User: The target is a PqqD family protein from Bacillota: MGEQASPLISKARNNMAKKQANFLDLVPKKISSVQWIVLDNGCIQIQIPRMSWLDKAVRLFARTPEVMKIDLDEYGSFIWKSIDGTKTTHELCEELNNAFGADIEPLYERFGAYVNILKNNNFIKI

The starting nanobody, numbered sequentially along the chain: QVQLQESGGGSVQPGGSLTLSCAASGYTDSIKIIGWFRQAPGKENEGVAAIETLVSMTTYADSVKGRFTISRDNAKDTVYLRMNSLKPEDTAIYYCASGIILSLSRDDYDYWGQGTQVTVSS

Computed backbone of the complex, before any changes:
Amino acid sequence: MGEQASPLISKARNNMAKKQANFLDLVPKKISSVQWIVLDNGCIQIQIPRMSWLDKAVRLFARTPEVMKIDLDEYGSFIWKSIDGTKTTHELCEELNNAFGADIEPLYERFGAYVNILKNNNFIKI
Amino acid sequence: QVQLQESGGGSVQPGGSLTLSCAASGYTDSIKIIGWFRQAPGKENEGVAAIETLVSMTTYADSVKGRFTISRDNAKDTVYLRMNSLKPEDTAIYYCASGIILSLSRDDYDYWGQGTQVTVSS
């Protein structure tokens, strides 16, 4: 018991710490329907089929490309290749750091951004 | 408040090159995605290329793949569109936009620049 803050402030602070720890223990998995290839330079390209976009285009008047192709840089490609369904986000971040060292700085900001954009685009599930 | 300013437009002969710049101000830590769009006379606004600025995840329209390259300056809040092998059908007003989803759909972008004219004619 080292807490001098009010019980409400201490409870909120503890809940935030628990949420951060839970993120580090999550195990990302590639969504199996996501198509991707390895380009000649060794980097990953994610390929998104246009069938679901055609349905959206009917409602939204938007015209979209037949296949959207998303190119990952060397760091994102490393993360994508490393996601095998057995490694925690913590372990993935450590592997990225070990592979690239100072070249990946700022490490935690970039890694977090990569995980979030992959999740938000439904390329991985956590 | 986010502000986006395009520059680098101009006139060039077919086969020529131009590089467009998109300078962002107002909230650099919050910028996640910059997209380039274009609108030719009598045509709808179409996505050209987009980049996630922190980790350099990119996408291109099929019509420009291999000719255009989107990139960012690590030391500046600037995104570039290098346009090579320009064709008359590339003539348009080019806009940069920012959002949070890597997409070529204009509806996924919240903030827009003023536009810069690119003209490709003999």

Every structure and binding effect discussed here is a computational prediction, not a measurement.

Does a variant with T to V at position 58, T to Q at 59 and I to Y at 101 outperform the starting design?

Advisor: No, it is predicted to underperform. In the starting binder's CDR2, T58 and T59 hydrogen-bond to the backbone of a target strand at D71 and K69, while I101 in CDR3 grazes the target's N121. The variant has no reliable pose, and no single swap can be blamed.

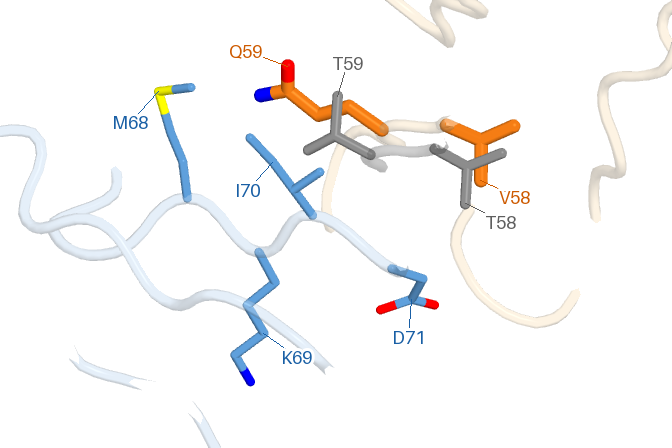
T to Q at 59 and T to V at 58 beside target M68 through D71, with old side chains gray, new ones orange and target residues blue. In every panel, a dashed line is a polar contact in that particular model; the text counts only contacts that most of the models share.

User: How would you classify T to P at position 59, L to I at 102 and S to G at 103: stronger, weaker or unchanged?

Advisor: Weaker, by prediction. Binder T59 and L102 both rest against the target's I70, and S103 brushes M68. Proline lacks threonine's hydroxyl and backbone NH, so it may suit this strand poorly, but the variant's placement is too uncertain to tell.

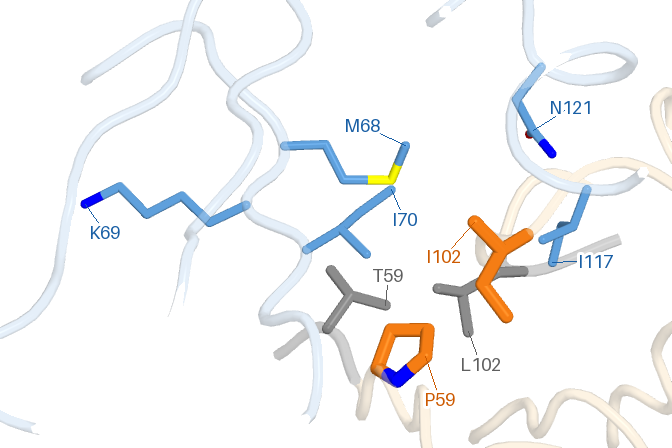
L to I at 102 and T to P at 59, near target K69, I70 and I117.

User: Should I prioritize L to F at position 54, V to T at 55 and S to H at 103?

Advisor: No, predicted binding falls. Binder L54 lies against the target's E109 and A113, and V55 against Y114. The swaps add bulk and polarity beside this target helix, and no dependable pose shows which matters.

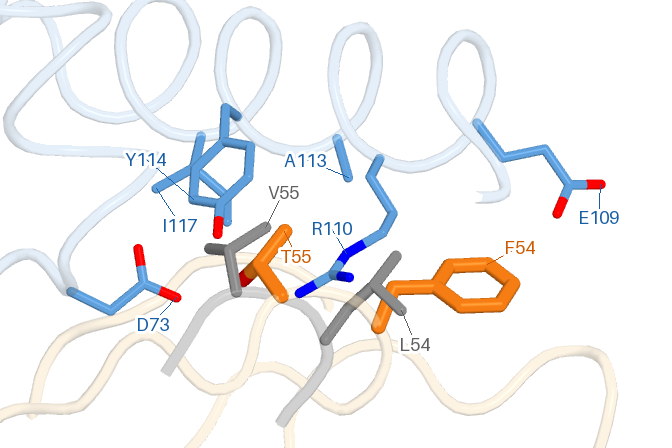
V to T at 55 and L to F at 54, near target E109, A113 and Y114.

User: Would L to V at position 54, M to D at 57 and L to F at 102 beat the starting design?

Advisor: No, the model ranks it lower. Binder M57 nestles among the target's I70, L72, Y114 and I117. Burying a charge there would plausibly be costly, though the swaps come together and leave the pose unresolved.

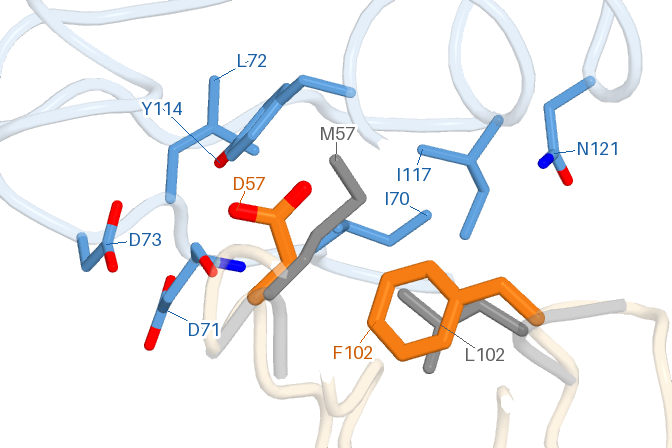
M to D at 57 and L to F at 102, overlaid on the starting pose near target I70, L72, Y114 and I117.

User: Is L to Y at position 102 alone stronger, weaker or no different?

Advisor: It is a weaker binder in the prediction. Leucine sits against the target's I70, whereas the tyrosine variant cannot be placed with confidence. This hydrophobic spot may prefer a compact side chain to a large ring with a hydroxyl.

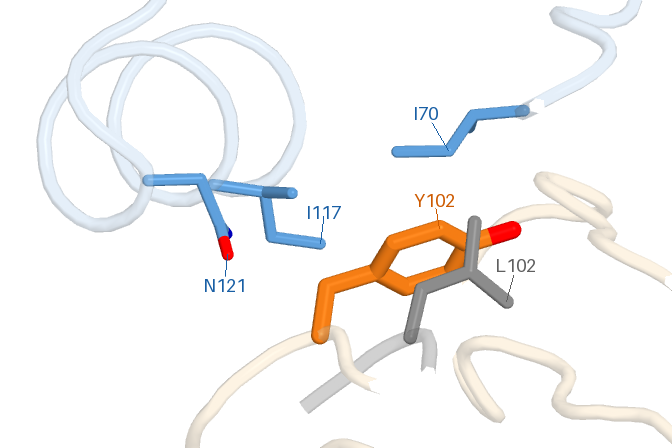
L to Y at 102, near target I70, I117 and N121.

User: Is V to L at position 55, with T to M at 59 and D to I at 107, worth prioritizing?

Advisor: No, expected binding drops, so the starting sequence remains the working design. Binder V55 meets the target's Y114, T59 bonds to K69, and D107 has no consistent partner. Without a trustworthy pose, the cause stays open.

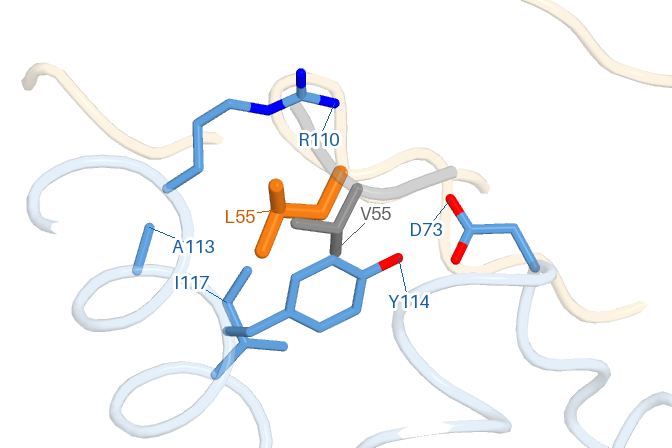
V to L at 55, near target R110, A113 and Y114.

User: Does I to V at position 33, with E to Q at 52 and I to A at 101, outperform the working design?

Advisor: Yes, by a large predicted margin, and it becomes the working design. Binder V33 in CDR1 still skims the target's I117, Q52 still leans on it, and A101 now packs against N121. Backbone hydrogen bonds appear from binder S56, I100 and L102 to target D73, N120 and N121 respectively, although M57 loses I70. Smaller or neutral side chains may let the loops settle closer, but the credit belongs to the set.

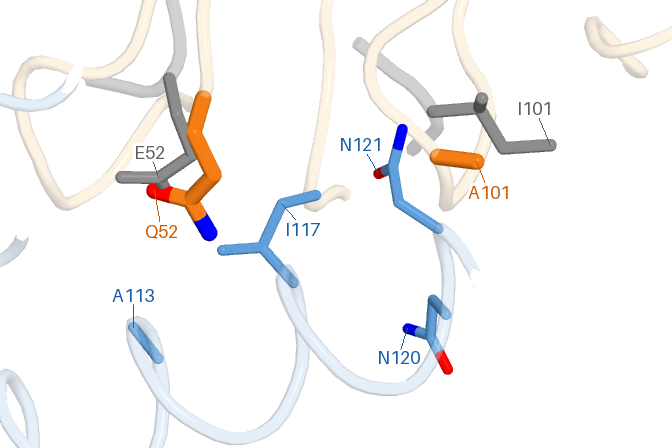
E to Q at 52 and I to A at 101, near target I117, N120 and N121.

User: Where does S to D at position 56 fall: stronger, weaker or unchanged?

Advisor: Much weaker, as modelled. Binder S56 touches and hydrogen-bonds with D73 in a target loop. With aspartate, no reliable pose remains, probably because two negative charges would sit side by side.

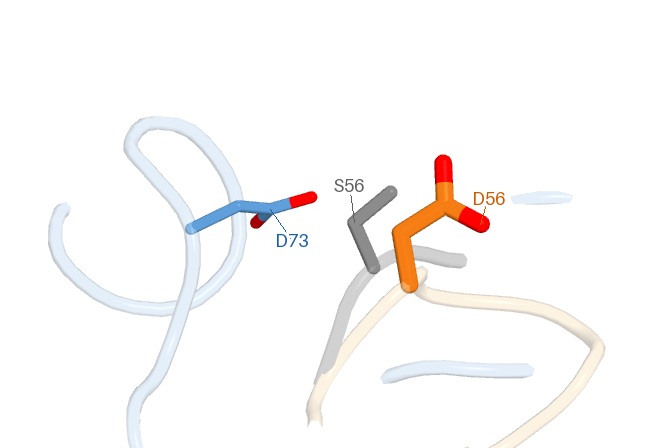
S to D at 56, overlaid on the working design's pose beside target D73.

User: Should I prioritize A to I at position 101?

Advisor: Yes, predicted binding rises, and the swap is carried forward. Alanine packs against the target's N121, while isoleucine lightly touches I117, N120 and N121, and binder M57 loses Y114. These contacts do not clearly explain the gain. Since this restores the original residue, the earlier improvement evidently comes from positions 33 and 52, singly or together.

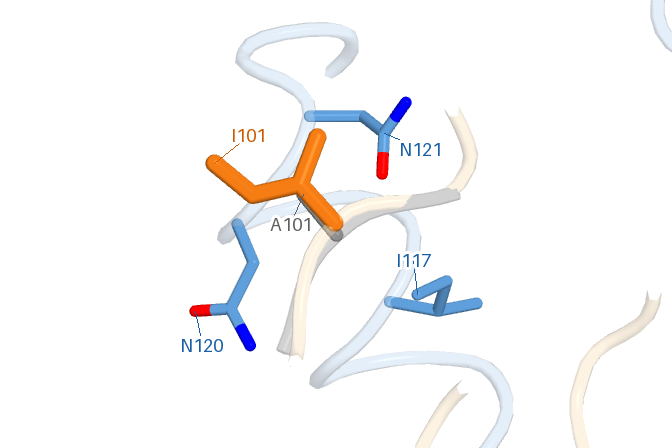
A to I at 101, near target I117, N120 and N121.

User: Does S to R at position 56, with I to L at 101 and L to Y at 104, improve on the working design?

Advisor: No, it is computed to underperform. Binder R56 keeps the backbone pairing with the target's D73, but loses serine's additional hydrogen bond and forms no salt bridge. Binder Y104 meets target M68 as leucine does. Both L101 and L102 lose the target's I117, and binder V55 trades R110 for I117. The fit may be looser overall.

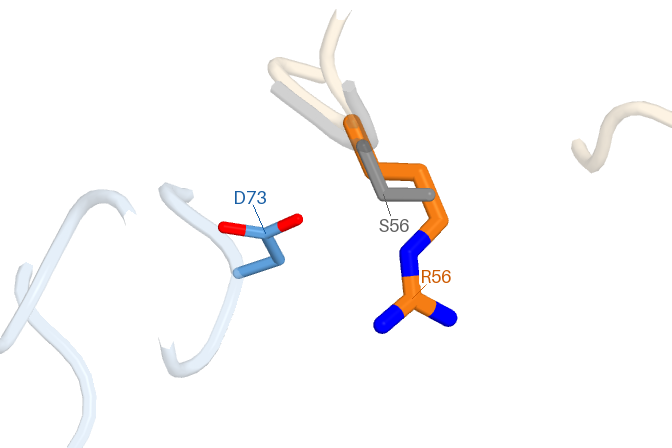
S to R at 56, beside target D73.

User: Which bin suits M to T at position 57, T to I at 58 and T to R at 59: stronger, weaker or no change?

Advisor: Far weaker, in the prediction. These three binder residues run along the target's strand from M68 to L72, and changing them together leaves no convincing pose. Threonine may be too short to replace methionine's hydrophobic packing, and arginine may sit badly near the target's K69.

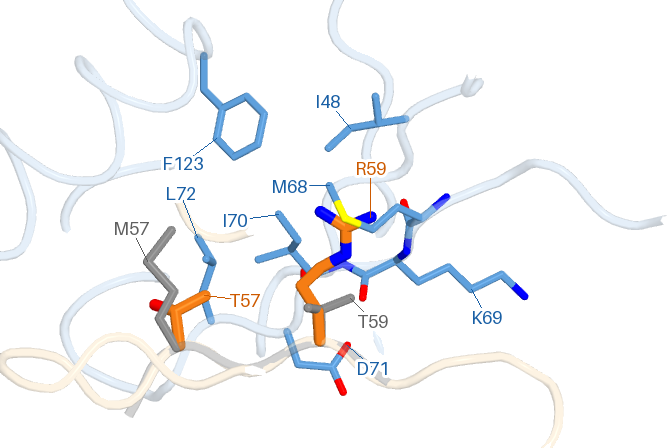
M to T at 57 and T to R at 59, overlaid on the working design's pose along target M68 through L72.

User: Should V to W at position 55, M to Y at 57 and T to M at 58 be a priority?

Advisor: No, modelled binding falls sharply. Binder V55 fits against the target's R110 and Y114, and M57 against I70, L72 and I117. Two large rings could crowd this space between helix and strand, though the variant's pose is too uncertain to confirm it.

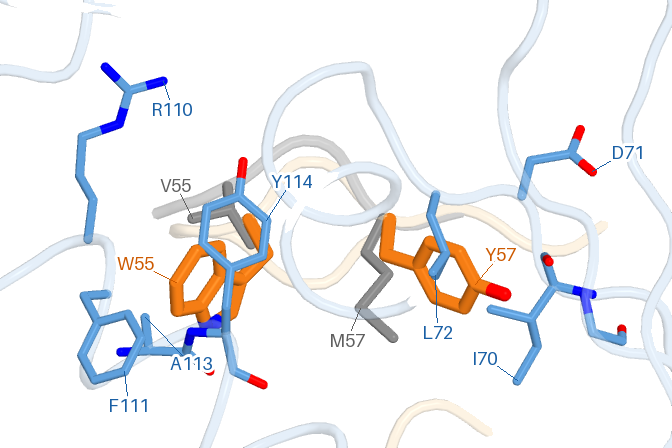
V to W at 55 and M to Y at 57, overlaid on the working design's pose near target I70, L72, R110 and Y114.

User: Is a variant with V to L at position 33, T to D at 59 and L to E at 104 better than the working design?

Advisor: No, it is predicted to be far worse. Binder T59 and L104 both cover the target's M68, and V33 just reaches I117. Acids are plausibly poor partners for methionine, but with no settled pose their effect cannot be separated from the change at 33.

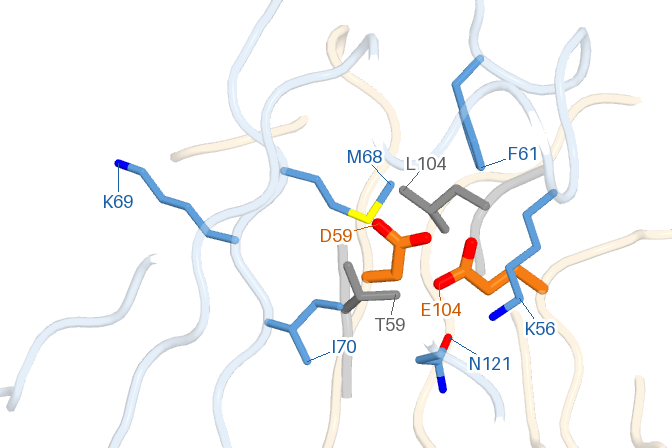
T to D at 59 and L to E at 104, near target M68, K69 and I70.

User: Stronger, weaker or unchanged: L to Q at position 54, T to V at 59 and I to G at 101?

Advisor: Much weaker, by prediction. Binder Q54 only grazes the target's A113 and I117, replacing leucine's firmer packing, and G101 makes no lasting contact. Binder V59 keeps target M68 but loses I70 and the hydrogen bond to K69. Valine has threonine's shape without its hydroxyl, so that group may matter, though the swap is not isolated.

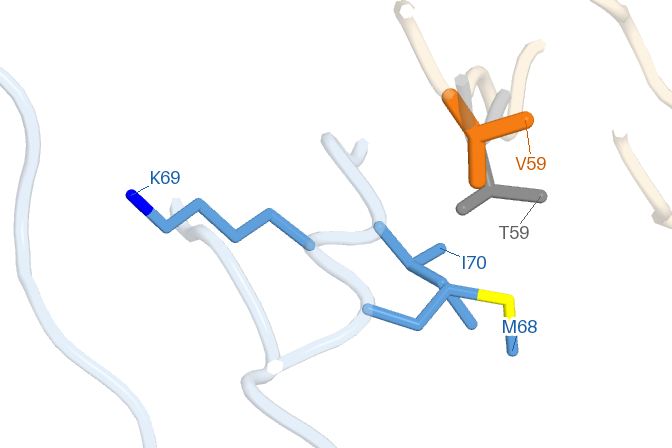
T to V at 59, beside target M68, K69 and I70.

User: Should I prioritize V to M at position 33?

Advisor: No, expected binding drops steeply. Valine's light touch on the target's I117 disappears with methionine. Binder V55 also loses target R110, and S56 loses its hydrogen bonds to D73. The longer side chain may disturb the neighboring CDR2, suggesting that position 33 matters mainly for loop shape.

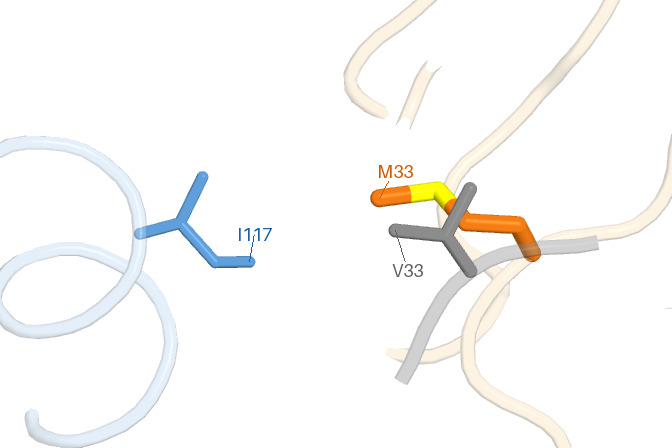
V to M at 33, near target I117.

User: Does Q to E at position 52 outperform the working design?

Advisor: No, it underperforms badly in the model. Either residue packs against the target's I117, but with glutamate, binder S56 loses a hydrogen bond to target D73. In this setting, a neutral side chain may be easier to accommodate against the hydrophobic helix face.

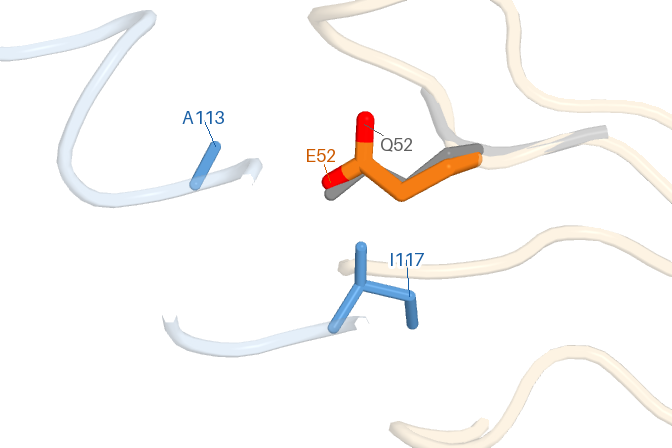
Q to E at 52, near target A113 and I117.

User: How would you sort Q to E at position 52 combined with S to F at 56 and L to F at 104: stronger, weaker or no change?

Advisor: Stronger, as predicted, and all three swaps enter the working design. Where serine reaches only the target's D73, binder F56 keeps the backbone pairing and also packs against target Y75, G76, I104, R110 and Y114. Binder L54 and M57 pick up Y114 as V55 lets go. Binder E52 and F104 keep their respective partners, I117 and M68. Since glutamate alone is unfavorable, the gain depends on one or both phenylalanines, and the contacts point to F56.

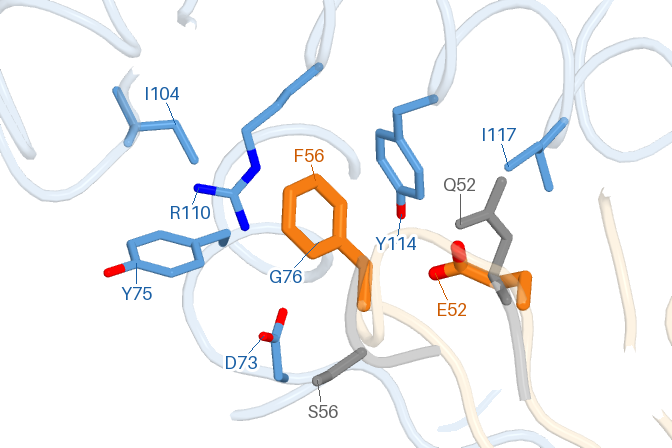
S to F at 56 and Q to E at 52, near target D73, Y75, G76, I104, R110, Y114 and I117.

User: Is F to D at position 56 one to prioritize?

Advisor: No, predicted binding falls greatly. Aspartate keeps the backbone pairing with the target's D73, but gives up the ring's wider packing and brings like charges together. The pose shifts, and binder L54 loses target R110, Y114 and I117. Lost packing and repulsion probably both contribute.

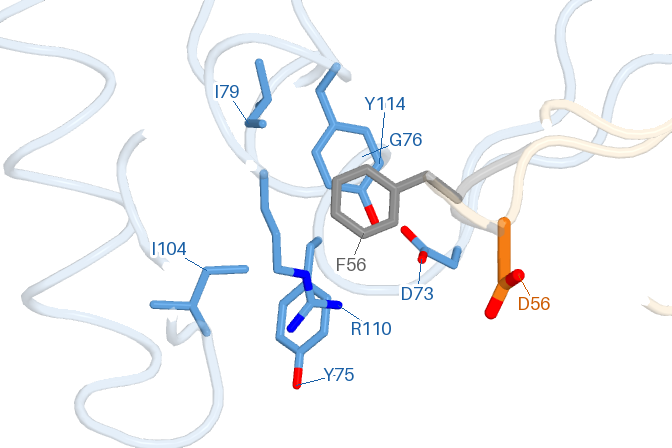
F to D at 56, near target D73, Y75, I104, R110 and Y114.

User: Which design is best overall, and what does this target want from a binder?

Advisor: The best carries I to V at position 33, S to F at 56 and L to F at 104. It has a confident modelled interface and is predicted to bind far better than the start: QVQLQESGGGSVQPGGSLTLSCAASGYTDSIKVIGWFRQAPGKENEGVAAIETLVFMTTYADSVKGRFTISRDNAKDTVYLRMNSLKPEDTAIYYCASGIILSFSRDDYDYWGQGTQVTVSS

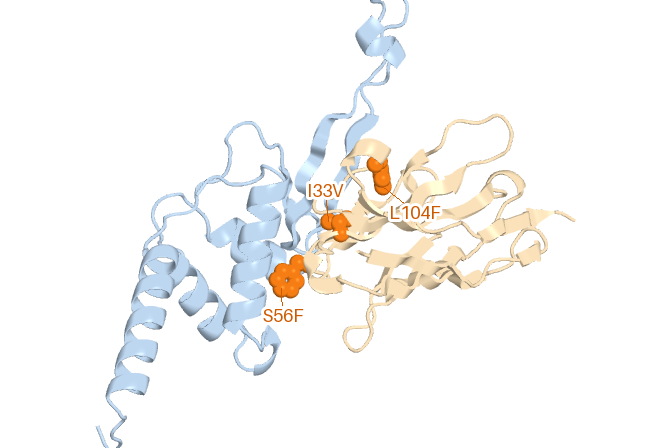
The final complex, with the target pale blue, the binder pale orange and side chains differing from the start as orange spheres.

The predictions favor a CDR2 that pairs with the target's strand and adjoining loop, through binder T59 to K69, T58 to D71 and F56 to D73. Framework K65 adds a salt bridge to target D71.

Beside those bonds, they favor hydrophobic packing: an aromatic ring at binder position 56 reaching target Y75, I104 and Y114, flexible M57 among I70, L72, I117 and L118, and L54 on the helix around A113. In CDR3, binder I101 meets target N120 and N121, L102 covers I70, and a hydrophobic residue at 104 covers M68. Valine suits binder position 33. Glutamine is preferred at 52 alongside S56, and is untested alongside F56.

The predictions argue against aspartate at binder position 56, methionine at 33 and tyrosine at 102. Every variant replacing M57, T58 or T59 also fares worse, though always with other swaps, so keeping them is the cautious choice.